Designing a minibinder against lumazine synthase

The binder covers a patch made of one helix and two loops on 6,7-dimethyl-8-ribityllumazine synthase from Valsaceae. The structures and binding effects described here all come from computation, and none is measured.

Target: MAASPAPPASPASNKAILGIGLRSNSEFPESVVMENLAQQTALAKEAGFSVDTYFVEPQDPSKTLDVIRKAIRSRPQWDGVMIGFGVRGDPAHTSLFELAVNTCIEEIKPVPRFAFNVSPGSTVEALMRVFT

Starting binder: SEEELEKFLERARDGFEEFLEHHLERGASPEEAREKAIKALVKLRKSQQPGSDDEETYEALKELLEEYLREQQ

The binder's first helix lies along the target's N25 to P29 loop and reaches S31 and V32 on the target helix. Its second helix touches target E27 and F28 and the V118 to G121 loop. Every edit is to the binder, and each mutant is compared with the working design, the best so far.

What do E18W and H22W do to target engagement? Prediction: probably much weaker engagement. On the first helix, E18 hydrogen-bonds to target S31, while H22 bonds to the N25 backbone and rests on F28 and P29. The mutant has no reliable placement, perhaps because two tryptophans crowd this edge.

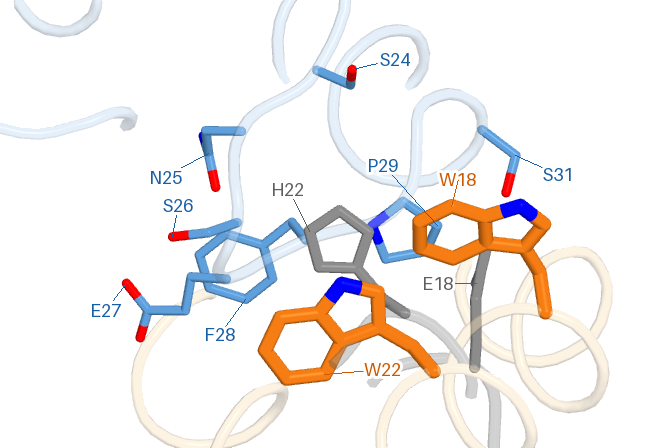
H22W and E18W near target N25, P29 and S31, with old side chains gray, new ones orange and target residues blue. The close-ups each come from a single predicted structure, whose polar contacts are dashed; the description keeps to bonds found in a majority of the models.

Do A40W and L44I make a stronger binder, a weaker one, or no change? Prediction: a much weaker binder. On the second helix, A40 sits against target F28, which L44 only grazes. No dependable binding mode emerges; tryptophan may not fit where alanine does.

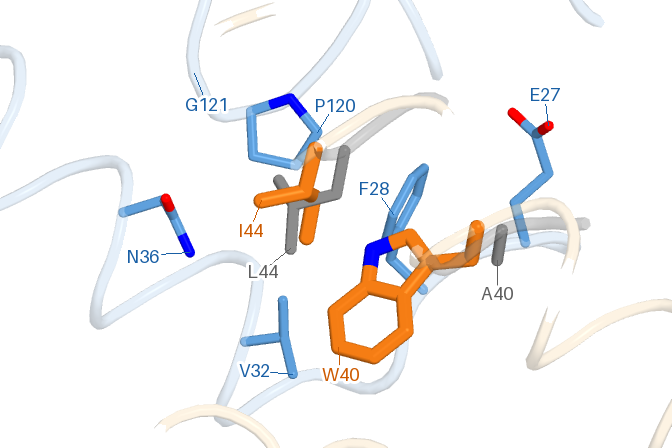
A40W and L44I, overlaid on the earlier pose, near target F28 and P120.

Are R26D, L44R and Q48L together affinity-enhancing, affinity-reducing or neutral? Prediction: strongly affinity-reducing. Beforehand, R26 leans on target S26, and L44 and Q48 only brush the target. The mutant finds no convincing pose. Placing a charge near hydrophobic target F28 is one possible cause.

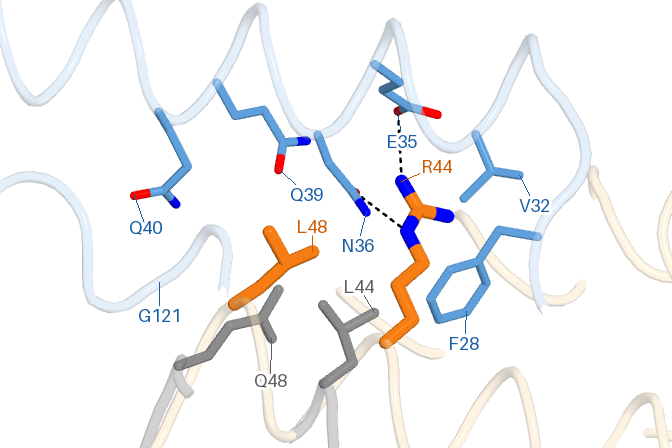
L44R and Q48L near target F28, N36 and G121.

With G15H, E17G and H23F, does the binder hold on as well as before? Prediction: yes, and even better. Where glycine has no steady contact, H15 rests on target V32 and hydrogen-bonds to E35, a plausible source of the gain. F23 still lies against target E27 but lacks histidine's backbone bond, and position 17 stays out of contact. Binder Q48 gains a bond to target N36. All three edits enter the working design.

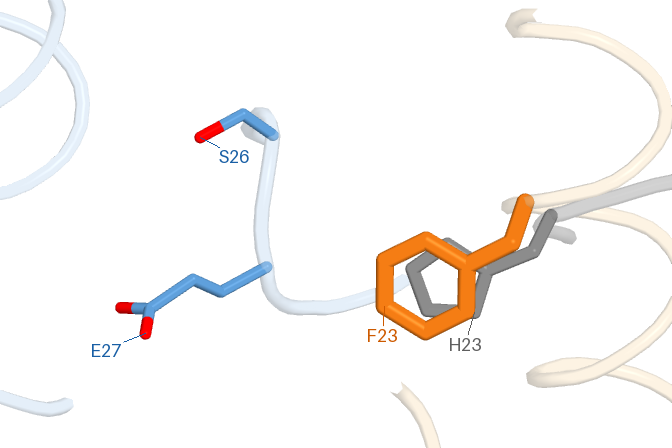
H23F beside target S26 and E27.

Does the mutant with R26S and L44Y bind more tightly or more loosely? Prediction: far more loosely. Tyrosine trades leucine's contacts with target N36 and P120 for V32, position 26 loses its faint touch, and binder S47 loses its bond to target S119. The larger ring may unsettle the second helix.

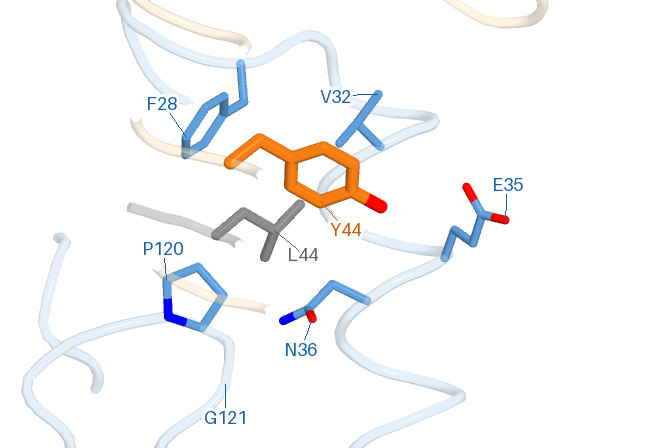
L44Y among target V32, N36 and P120.

How do E18D, F19N and H22F affect engagement? Prediction: probably much weaker engagement. In the working design, F19 covers target F28, P29 and V32, while E18 and H22 hydrogen-bond nearby. The mutant cannot be placed with confidence. Asparagine is a poor match for that hydrophobic patch, and phenylalanine cannot supply histidine's bond, so either may contribute.

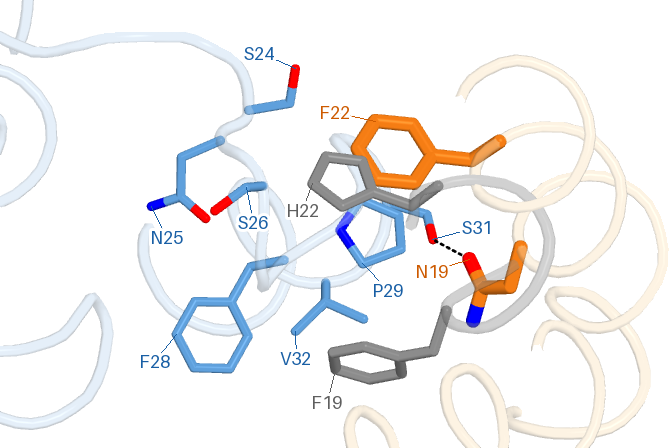
H22F and F19N near target N25, F28, P29 and V32.

Sort F19V with Q48R: stronger, weaker or unchanged? Prediction: a weaker binder. Valine keeps target P29 but misses F28 and V32. Arginine adds a bond to target Q39 but leaves G121. Binder H22 gains a bond to the target S26 backbone, while S47 loses its bond to S119. The lost packing seems to outweigh the new bonds.

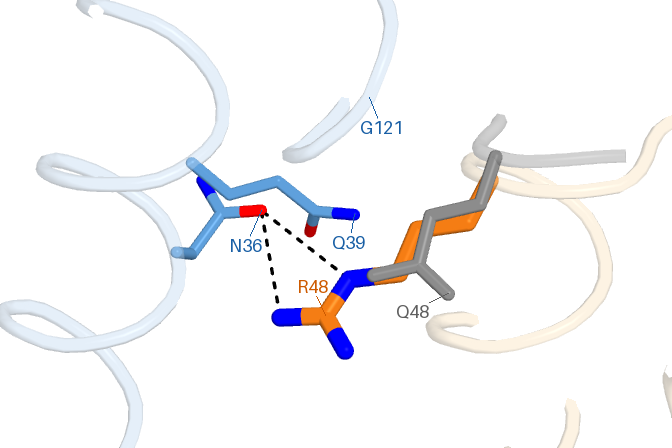
Q48R near target N36, Q39 and G121.

Categorise E4Q with H22Y by its effect on affinity. Prediction: strongly affinity-reducing. Position 4 has no steady target contact either way, so suspicion falls on tyrosine. Yet Y22 keeps histidine's bond to the target N25 backbone and its packing on F28 and P29, leaving the drop unexplained.

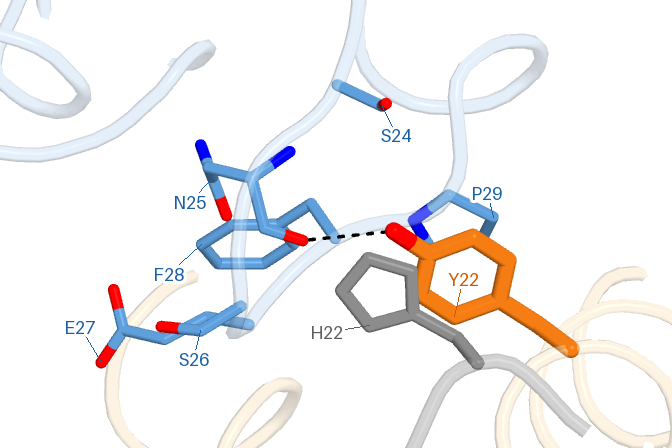
H22Y beside target N25, F28 and P29.

Does the binder keep its hold with E4Y, E18A and S47N? Prediction: yes, about as well. A18 keeps target P29 without bonding to S31, suggesting that this bond is dispensable. N47 retains the bond to target S119 and contact with S122 but leaves G121, and Y4 stays clear. The working design is unchanged.

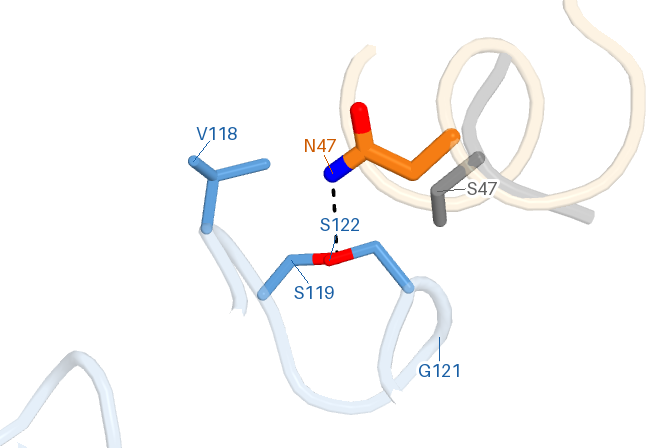
S47N near target S119, G121 and S122.

Is binding tighter or looser with H22W, F23L and S47Q? Prediction: far looser. W22 lies on target E27, F28 and P29 without the N25 bond, L23 lets go of E27, and Q47 touches S119 without bonding. Binder F19 and L44 also lose target V32 and P120, respectively, so the damage appears widespread.

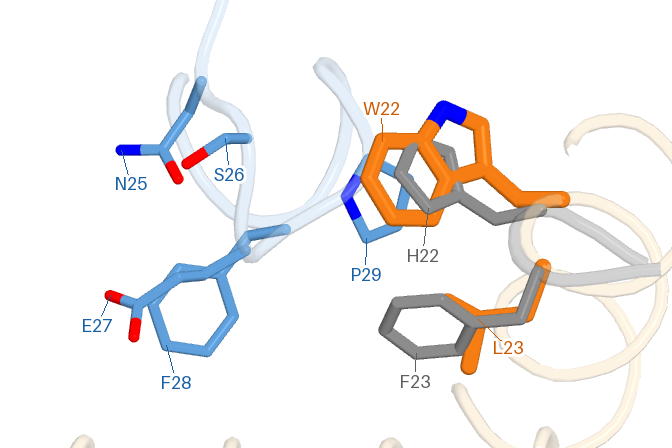
H22W and F23L near target N25 to P29, with the old binder overlaid on the new pose.

What follows for engagement from E18D and F19Y? Prediction: probably stronger engagement. Both keep their predecessors' contacts: D18 with target P29 and S31, and Y19 with F28, P29 and V32. Binder H15 now also rests on target E35, and L44 on F28, hinting at a snugger fit. Both edits are carried forward.

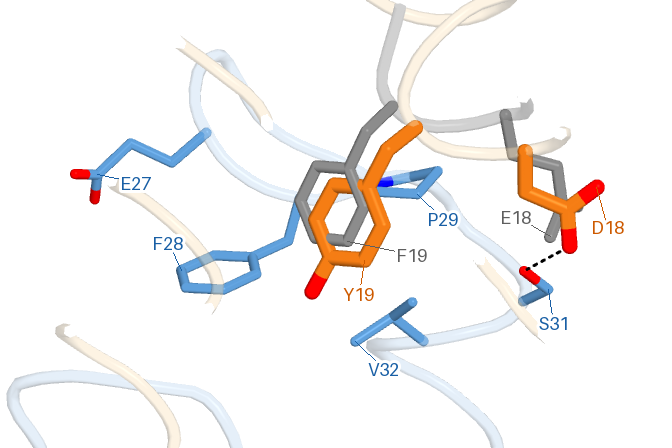
F19Y and E18D near target F28, P29, S31 and V32.

Do F23Q, R26K and L44G give a stronger, weaker or unchanged binder? Prediction: a much weaker binder. Q23 swaps packing on target E27 for a bond to the S26 backbone, and K26 settles against that serine. Glycine gives up leucine's packing on target F28 and P120, probably leaving a gap. Binder A40 picks up target E27, but K43 loses its V118 backbone bond.

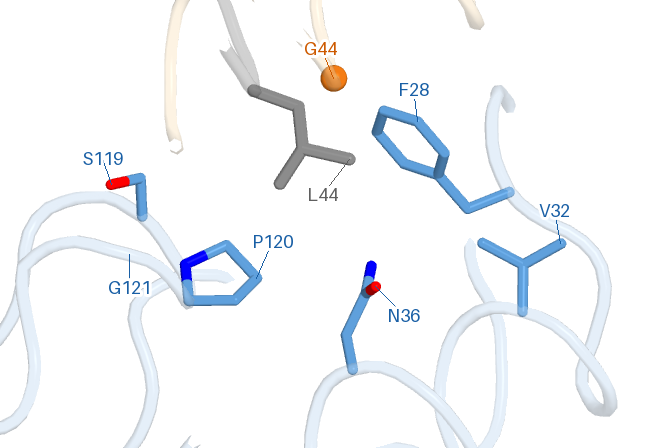
L44G near target F28 and P120.

How would you class F23Q, K43Q and S47N for affinity? Prediction: strongly affinity-reducing. Q23 again shifts from target E27 to the S26 backbone, while N47 keeps the S119 bond. K43 links both target loops, through a salt bridge to E27 and a bond to the V118 backbone. Neutral, shorter glutamine makes neither, a likely part of the loss.

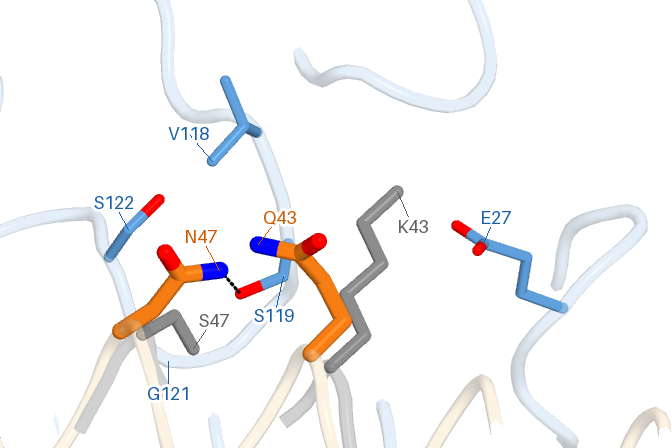
S47N and K43Q near target E27, V118 and S119.

Does the hold survive R11K, H15N and D18E? Prediction: no, the binder holds on less well. K11 preserves the salt bridge to target E35, and E18 keeps the S31 bond but leaves P29. N15 merely skims target V32, whereas histidine packs there and bonds to S31 and E35, making this edit the likeliest cause.

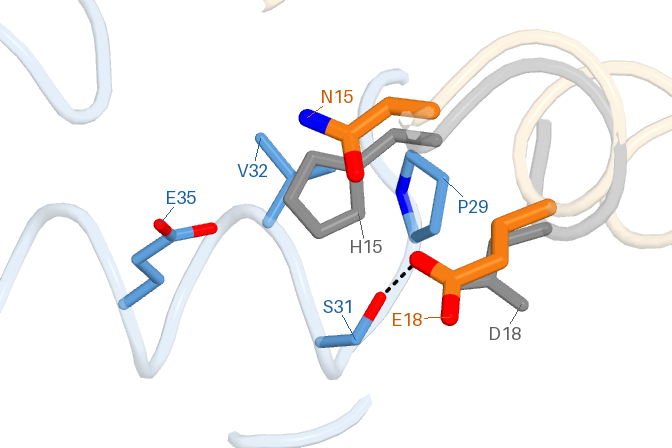
H15N and D18E near target S31, V32 and E35.

Do Y19I and R26L tighten or loosen binding? Prediction: they loosen it. L26 rests on target S26, but isoleucine, though keeping P29 and V32, misses F28 as valine does. Binder K43 loses its V118 backbone bond, and new bonds from S47 and Q48 apparently cannot compensate. An aromatic ring seems better at spanning this patch.

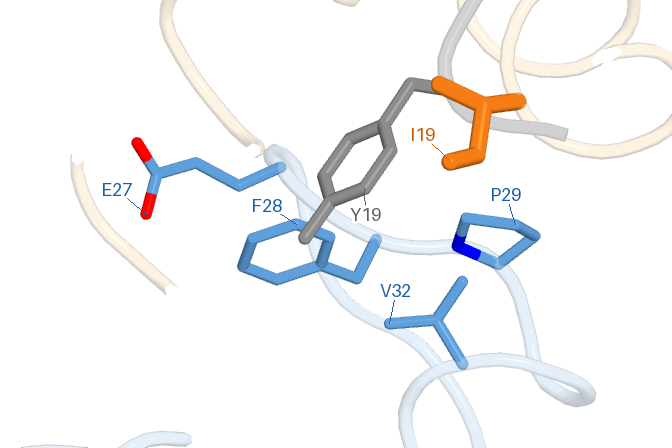
Y19I near target F28, P29 and V32.

Predict the effect of D14E, A40S and Q48L on engagement. Prediction: probably stronger engagement. Binder S40 keeps alanine's contact with target F28 and adds a bond to the E27 backbone. L48 stays on target G121 without glutamine's N36 bond, while K43 and S47 gain packing on S119 and G121, respectively. These additions may outweigh E14 bringing a like charge near target E35. All three edits join the working design.

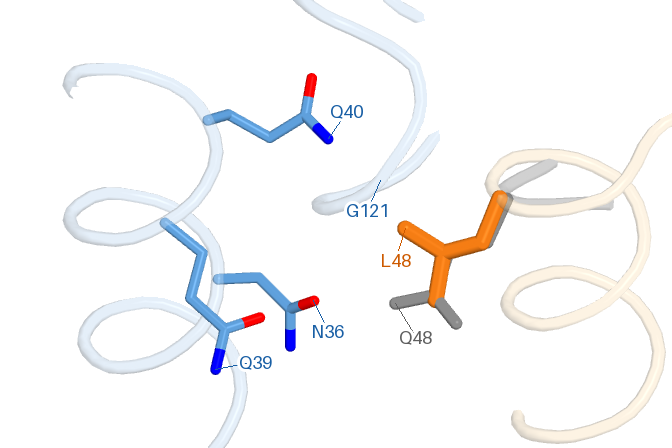
Q48L near target N36 and G121.

Where do R11W and F23L fall: stronger, weaker or unchanged? Prediction: a much weaker binder. W11 touches target V32 and hydrogen-bonds to E35, but forfeits arginine's salt bridge there and its Q39 bond. L23 leaves target E27, and binder S40 and K43 lose contacts too. Either edit could be responsible.

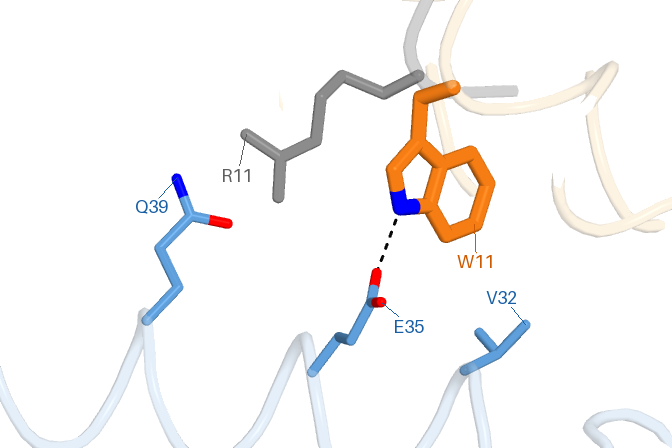
R11W near target V32, E35 and Q39.

Do K7E and L48K enhance, reduce or preserve affinity? Prediction: they reduce it. Position 7 has no steady contact before or after. K48 keeps target G121 and bonds to N36 and Q39, but binder K43 and S47 lose their packing on S119 and G121. As with arginine here, the extra bonds may come at the expense of that loop.

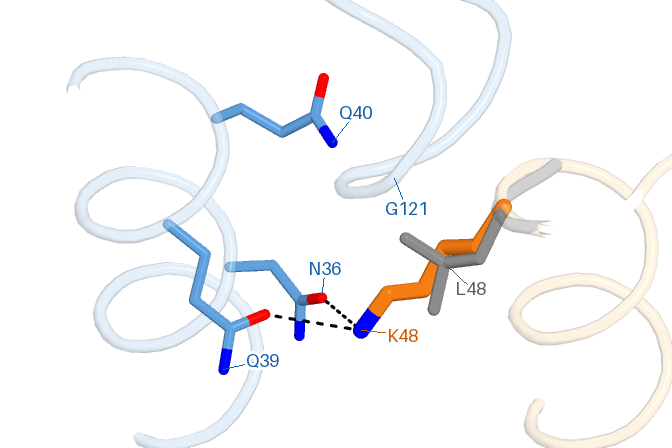
L48K near target N36, Q39 and G121.

The best design overall carries D14E, G15H, E17G, E18D, F19Y, H23F, A40S and Q48L. It is predicted to bind far better than the start, with a confidently modelled interface.

Final binder: SEEELEKFLERAREHFGDYLEHFLERGASPEEAREKAIKSLVKLRKSLQPGSDDEETYEALKELLEEYLREQQ

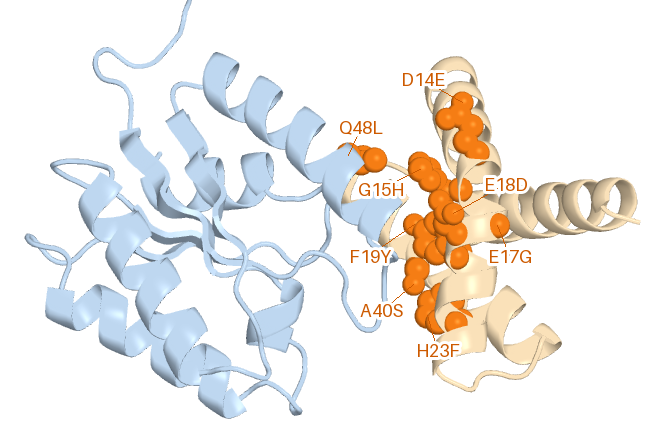
The final complex, with the target pale blue, the binder pale orange and side chains that differ from the start as orange spheres.

Because the edits come in groups, preferences at single positions are inferences. The predictions favor covering target F28, P29 and V32 with an aromatic residue at binder position 19, supported by leucine at 44 and a small serine at 40. Around this core, they favor H22 bonding to the target N25 backbone, F23 against E27, and H15 and R11 meeting E35. For the target's second loop, they favor K43 bridging E27 and the V118 backbone, a small hydrogen-bonding residue at 47 for S119, and leucine at 48 against G121.

The predictions disfavor larger rings at 22, replacing L44, leucine or glutamine at 23, non-aromatic residues at 19, and positive side chains at 48. Added hydrogen bonds do not appear to repay lost packing on this target.